User: The target is a bacterial DUF4325 domain-containing protein, possibly just one domain of it.

Target sequence: MKGKVIDVKQTCPFPGGRSRSDGPGNAEEFREDVLQPALESEKFVTLDFSGIYGVGASFLEEAFGGLRRVHGYSQEELITRLNVIADTDIERTLIINSIKNYTKLP

Starting minibinder: DFEREFERLERRHYRALDEEIKLFKSPELKELYKEIKLTHIALIRVGFERLLKEGNDEKIKGLLKQFDGSEKDFKDLSKEYVRRE

Predicted structure:
């Protein structure tokens, strides 16, 4: 069976802050309660960003950089195991590049 | 209107970029941060253009509000990267 698909809009209905103290839809909660469990249960995880028009830089850095800092993933592992769906090819490419950049530093 | 507001916010973010990277010591970190911010601005621009074509004023207003608020996000991110340096 192919991997899990995470509907980012339904998981984070509002652009959130970095940490749980920033309220609903925060990146820490998304990473710990949704993204990490999916990566533990499936080889490949697809992030569907369709319908998302604004996600903060701190959110993306905490979600993806935090996978490296908190859970010890390598950048190569994350790039291999994470897939992206978006509304357009341009947006998909920009999101993939964003993930690559946020996982570049250990 | 919406397009004018977006361009004003975009110019403000570009202007802030120069100040945000001044404190970085590493040329590699400067380039990484610039790519991060430029990629984010490009992503917001594509979304803005799509919403304009759809004519969804509520979502456009929301996107502009988020873009306006993201200035703090980038200031926080730049300070965090300086700390890691």
């Amino acid at each position: 069976m192919k991997g899990k698909v995470i509907d980012v809009k339904q998981t984070c209905p509002f652009p959130g802050g970095r940490s749980r103290s920033d309220g609903p839809g925060n990146a820490e909660e998304f990473r710990e309660d949704v993204l990490q469990p999916a990566l533990e249960s499936e080889k490949f995880v697809t992030l569907d960003f369709s319908g998302i028009y604004g996600v903060g830089a701190s959110f993306l850095e905490e979600a993806f950089g935090g996978l490296r800092r908190v859970h010890g993933y390598s950048q190569e592992e994350l790039i291999t195991r994470l897939n992206v769906i978006a509304d357009t090819d341009i947006e998909r490419t920009l999101i993939i590049n964003s993930i690559k950049n946020y996982t570049k530093l250990p | 209107d919406f397009e004018r507001e977006f361009e004003r916010l975009e110019r403000r973010h570009y202007r802030a970029l120069d100040e945000e990277i001044k404190l970085f010591k590493s040329p590699e970190l400067k380039e990484l941060y610039k790519e991060i911010k430029l990629t984010h601005i490009a992503l917001i621009r594509v979304g803005f253009e799509r919403l304009l074509k759809e004519g969804n004023d509520e979502k456009i207003k929301g996107l502009l509000k988020q873009f306006d608020g993201s200035e703090k996000d980038f200031k926080d991110l730049s300070k965090e990267y300086v700390r890691r340096e």

Reply: All structures and binding effects discussed here are computed, not measured.

User: The first step is E35D, in the binder's second helix, where E35 rests against the target's N101. What happens?

Reply: Predicted binding is essentially unchanged, so the starting design remains the current lead. D35 keeps the charge but only grazes N101, suggesting that this contact contributes little.

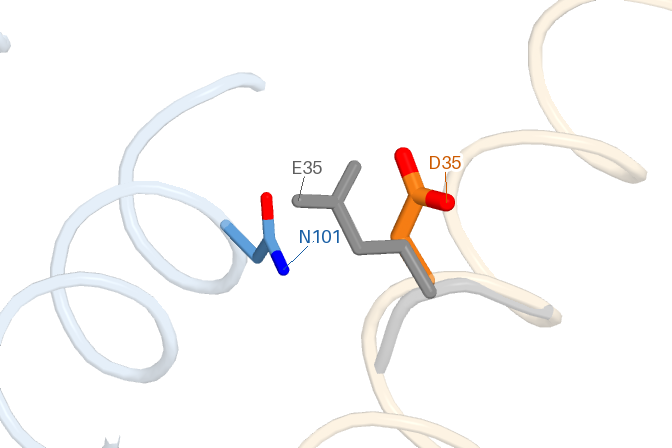
Binder mutation E35D beside N101, with the old side chain gray, the new one orange and target residues blue. The close-ups each come from a single predicted structure, whose polar contacts are dashed; the text goes by what most predictions agree on, which may be fewer bonds.

User: What about R50G with F74W? R50 hydrogen-bonds to the target's Y53 and forms salt bridges with its D87 and E91. F74, in the third helix, touches target A57.

Reply: The pair is expected to leave affinity about the same and is not kept. G50 loses those contacts, W74 still meets A57, and binder H40 gains a hydrogen bond to the backbone of target V55. Either the salt bridges add little or the other changes compensate.

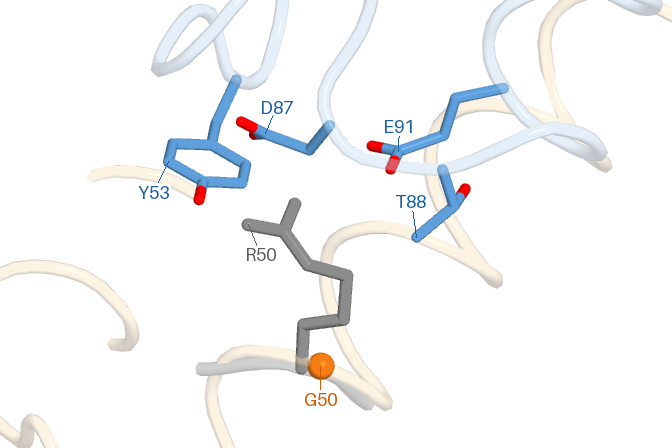
R50G with target Y53, D87, T88 and E91.

User: Next is L77I, in the third helix. L77 lies against target E61.

Reply: This is predicted to boost binding, and it becomes the current lead. I77 touches target A57 and Y102 as well as E61. Binder D73 gains a hydrogen bond to target S58, and binder R84 gains one to the backbone of target P106. Isoleucine branches closer to the backbone than leucine, which may seat this helix better.

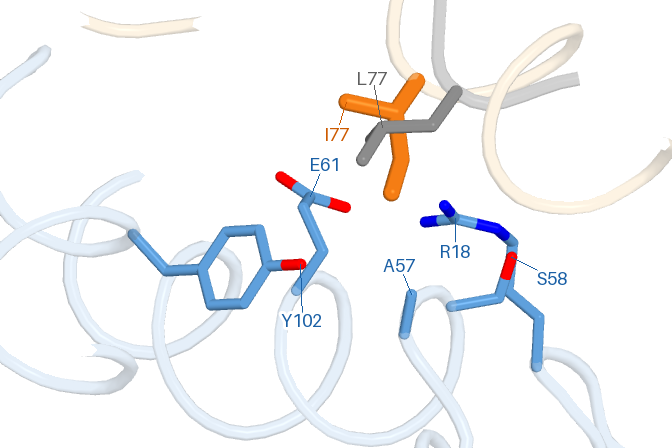
L77I among target A57, S58, E61 and Y102.

User: And L32Y with R50Y? L32 sits against target N101, K104 and L105, while R50 engages Y53, D87 and E91.

Reply: That variant is expected to be a weaker binder and is dropped. Y32 keeps its neighbors and adds a hydrogen bond to the N101 backbone, but Y50 retains only Y53. Binder L43 and V46 also lose touch with target E91. The bulky rings may shift the helix, though either mutation could be responsible.

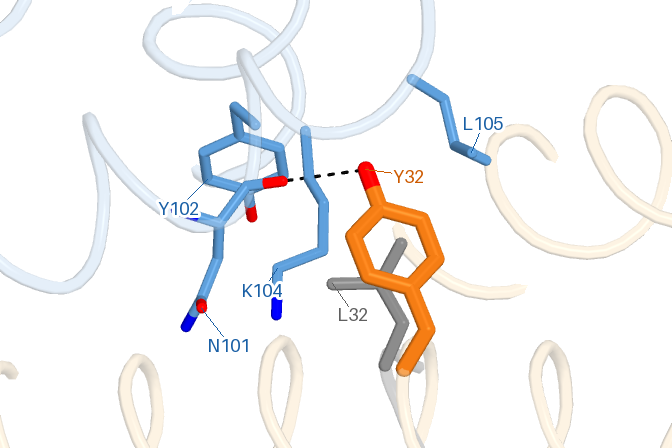
L32Y near target N101, Y102, K104 and L105.

User: How do E54Q and I77V fare? E54 hydrogen-bonds to target Y53, and I77 contacts A57, E61 and Y102.

Reply: The model finds them about as likely to bind as the current lead, which stays. Q54 has no lasting contact, V77 reaches only A57, and binder D73 loses its bond to S58. Valine shares isoleucine's branching, so that shape may matter more than the extra reach.

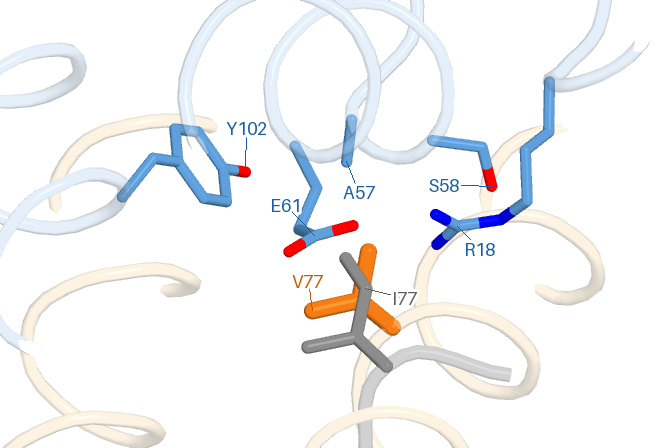
I77V among target A57, S58, E61 and Y102.

User: Now R50M with L63W. R50 pairs with the target's D87 and E91, and L63, in the third helix, just brushes its Y53 and G54.

Reply: By the model, this variant is far less likely to bind, and it is discarded. No reliable bound arrangement emerges, so the contacts cannot explain the result. Since losing arginine was tolerated earlier, crowding by tryptophan is plausible but unproven.

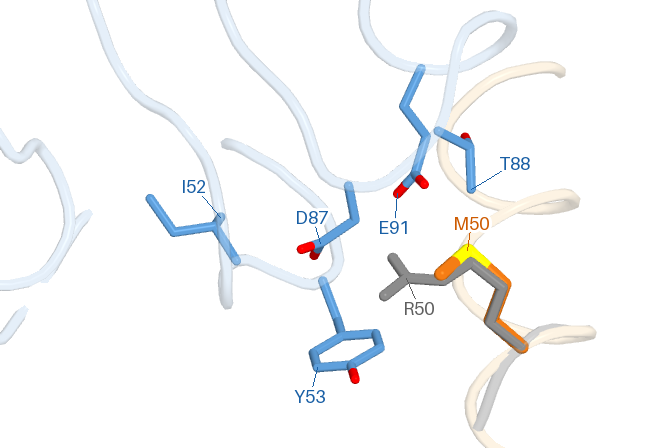
R50M, overlaid on the earlier design's pose, with target Y53, D87 and E91.

User: What does H40Q do? H40, in the second helix, touches target A57.

Reply: Little change in affinity is expected, and H40 stays. Q40 keeps the A57 contact and hydrogen-bonds to the V55 backbone, while binder I77 loses target Y102. A medium-sized amide seems a fair substitute for histidine here.

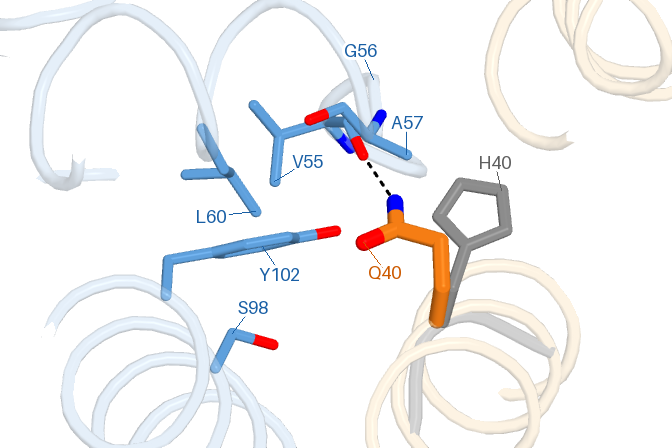
H40Q near target V55, G56, A57 and Y102.

User: Suppose H40R comes with L63F, replacing the residue against target A57 and the one skimming Y53 and G54.

Reply: Together they are predicted to diminish binding, so neither is adopted. R40 bonds to the V55 backbone but leaves A57, and F63 rests on Y53. Farther away, binder I77 loses Y102 and R84 loses its bond to P106. One or both larger side chains may fit poorly along this target loop.

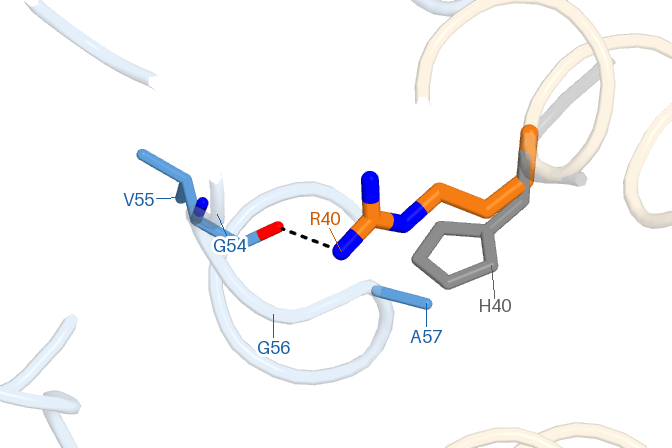
H40R beside target G54, V55, G56 and A57.

User: Then I44S with R84S? I44 touches target G54. R84, near the binder's end, bonds to the P106 backbone but sits close to the target's likewise positive R69.

Reply: Predicted binding holds level, and the current lead is unchanged. S44 makes no consistent contact, and S84 only skims target L105. Relief from charge repulsion might offset the lost contacts, or both positions may matter little.

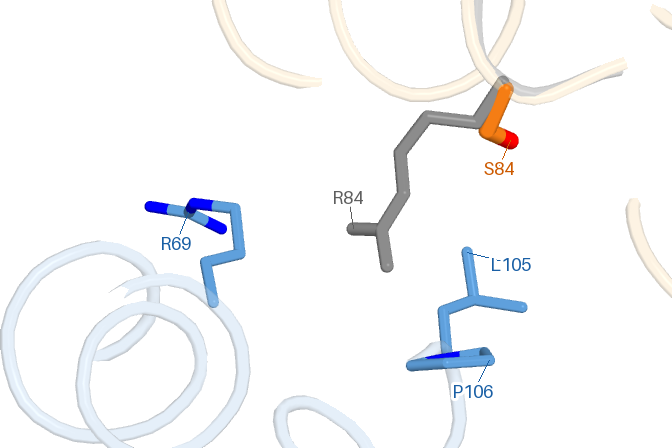
R84S with target R69, L105 and P106.

User: What if R84F alone replaces that arginine, with its P106 bond and its proximity to R69?

Reply: No real gain or loss in affinity is expected, so R84 remains. F84 lies against target L105 and P106, apparently an even trade of a hydrogen bond and a repulsion for nonpolar contact.

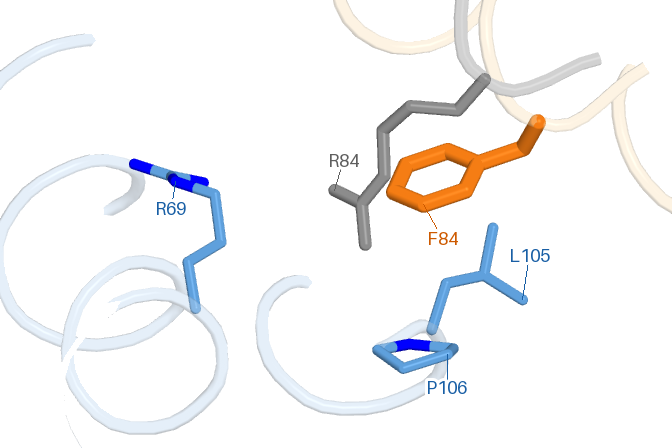
R84F with target R69, L105 and P106.

User: Consider K59V with D73E, both in the third helix. K59 grazes target Y53, and D73 hydrogen-bonds to S58.

Reply: The result is expected to bind about as well as the current lead and is not kept. V59 lightly meets target F14 and Y53. E73 preserves the S58 bond and adds one to the A57 backbone, so either acidic side chain seems able to serve here.

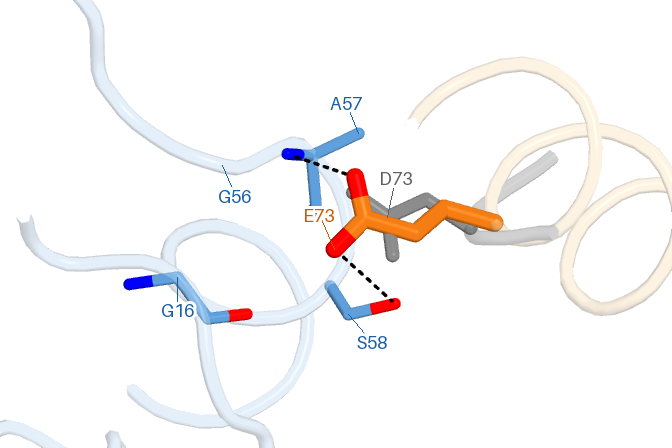
D73E near target G16, G56, A57 and S58.

User: And I44Q, where the isoleucine lies against target G54?

Reply: It makes little difference to predicted binding, so I44 stays. Q44 still touches G54 and bonds to the V55 backbone. A new hydrogen bond replaces bonds to water, which may explain why it brings no net benefit.

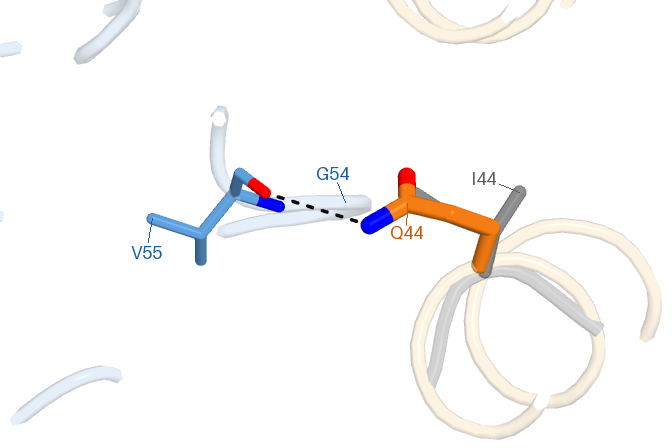
I44Q beside target G54 and V55.

User: What about L32M with L51Y? L32 contacts target N101, K104 and L105, and L51 leans on Y53.

Reply: These mutations are expected to reduce affinity and are set aside. M32 loses N101, while Y51 stays against Y53. Binder Y81 gains a bond to target E61, but E54 loses its bond to Y53. A poorer fit at 32 or excess bulk at 51 could be the cause.

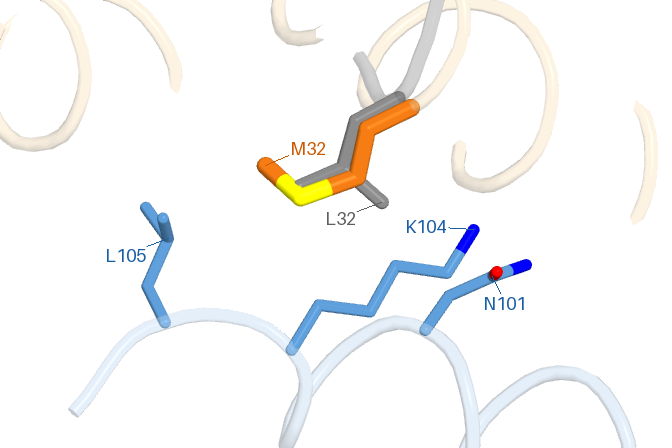
L32M near target N101, K104 and L105.

User: The next step combines I77E and Y81E. I77 touches target A57, E61 and Y102, and Y81 rests on L105.

Reply: A much weaker binder is expected, and the current lead stands. Neither glutamate holds a contact, and binder D73 and R84 loosen from target S58 and P106. The pair probably strips away useful hydrophobic contact while bringing negative charge near the target's E61, though each mutation's share is unknown.

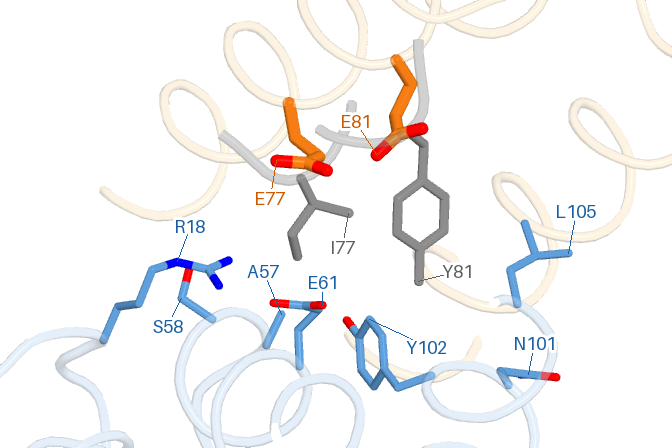
I77E and Y81E facing target A57, E61, Y102 and L105.

User: What does R50G do by itself, given the arginine's links to target Y53, D87 and E91?

Reply: Predicted binding hardly moves, and R50 is retained. G50 loses all those links, while binder H40 and L63 pick up contacts with target G56 and Y53. The salt bridges appear dispensable, so lost charge alone is unlikely to explain the setbacks involving R50Y and R50M.

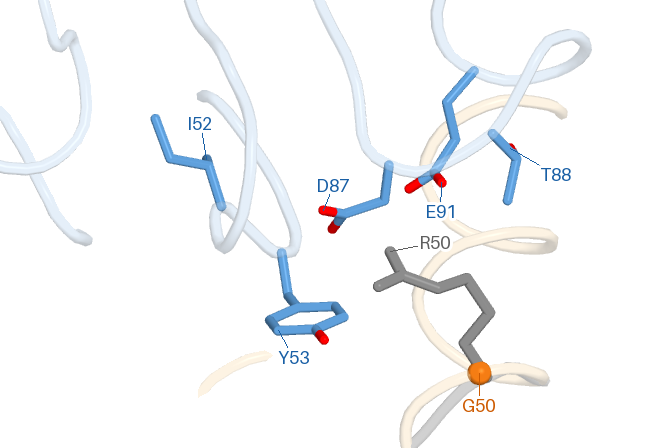
R50G with target I52, Y53, D87 and E91.

User: How about D76T? D76, in the third helix, has no regular partner on the target.

Reply: The model rates it about equally likely to bind, and it is not carried forward. T76 only brushes target R18, suggesting a peripheral position.

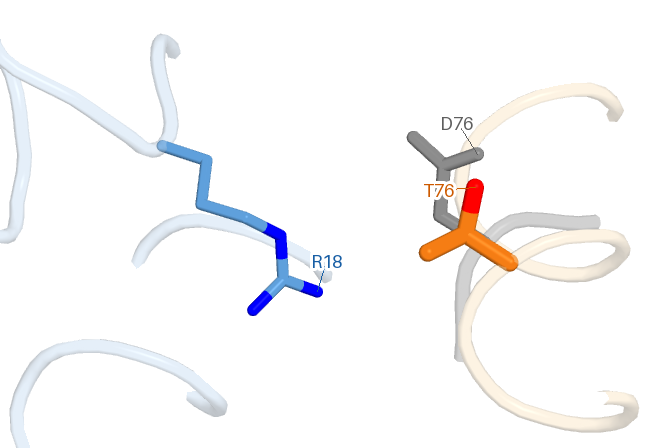
D76T near target R18.

User: And E35N? In the current lead, E35 only grazes target N101.

Reply: Affinity is expected to stay much the same, so E35 remains. N35 makes similarly faint contact. Taken with E35D, this suggests that neither length nor charge matters much here.

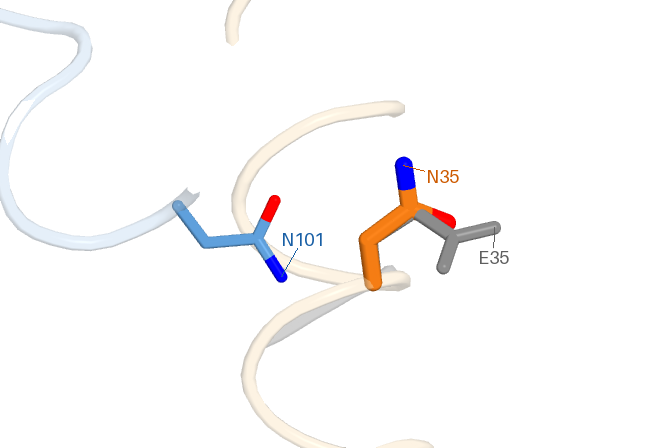
E35N beside target N101.

User: Now G47M with L51A, one turn apart in the second helix. G47 hardly reaches target Y53 and E91, and L51 lies against Y53.

Reply: The pair is expected to enhance affinity and becomes the current lead. M47 contacts target I52, Y53, G54 and E91, and A51 still meets Y53. Binder L63 settles against Y53, while H40 and Q66 gain hydrogen bonds to the V55 backbone. Methionine probably fills space that glycine left empty, and alanine may make room, but neither mutation is tested alone.

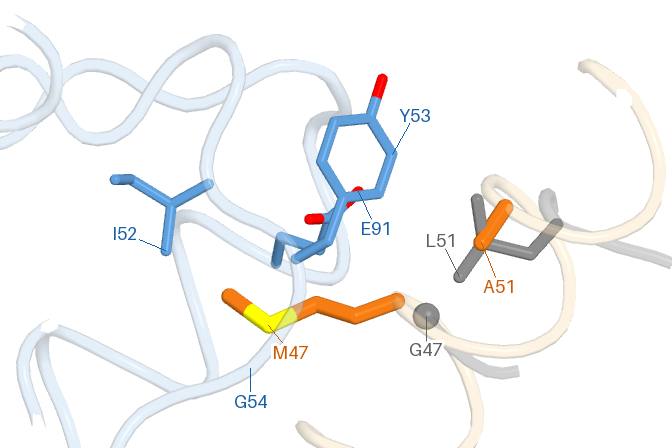
G47M and L51A with target I52, Y53, G54 and E91.

User: Which design is best overall?

Reply: The one carrying L77I, G47M and L51A, which is expected to be a much stronger binder than the starting design and has a confidently predicted interface.

Final sequence: DFEREFERLERRHYRALDEEIKLFKSPELKELYKEIKLTHIALIRVMFERALKEGNDEKIKGLLKQFDGSEKDFKDISKEYVRRE

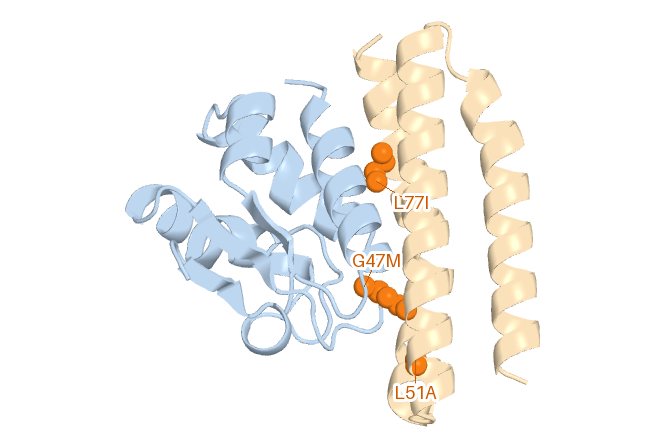
The final complex, with the target pale blue, the binder pale orange and the side chains that differ from the start as orange spheres.

User: So what does this target want from a binder?

Reply: The predictions favor well-fitted nonpolar side chains in two regions. Beside the target's I52 to G54 loop, they favor methionine at binder position 47 together with a small residue at 51. Against target A57, E61 and Y102, they favor isoleucine at 77, with valine apparently tolerated and Y81 nearby covering target L105.

Binder L32, I36, T39, A42, L43 and V46 line the target helix running from I90 to K104, although only L32 is varied. Binder H40, Q66 and D73 supply hydrogen bonds around target V55 to S58, with glutamine acceptable at 40 and glutamate at 73. Binder positions 35, 44, 76 and 84 tolerate the changes tried, and the R50 salt bridges look optional. An added hydrogen bond does not by itself promise better predicted binding.

Above all, the predictions argue against placing acidic residues at both 77 and 81. They also disfavor the variants with aromatic rings at 51 or 63, or with L32 replaced, though each of those carries a second mutation that may share the blame.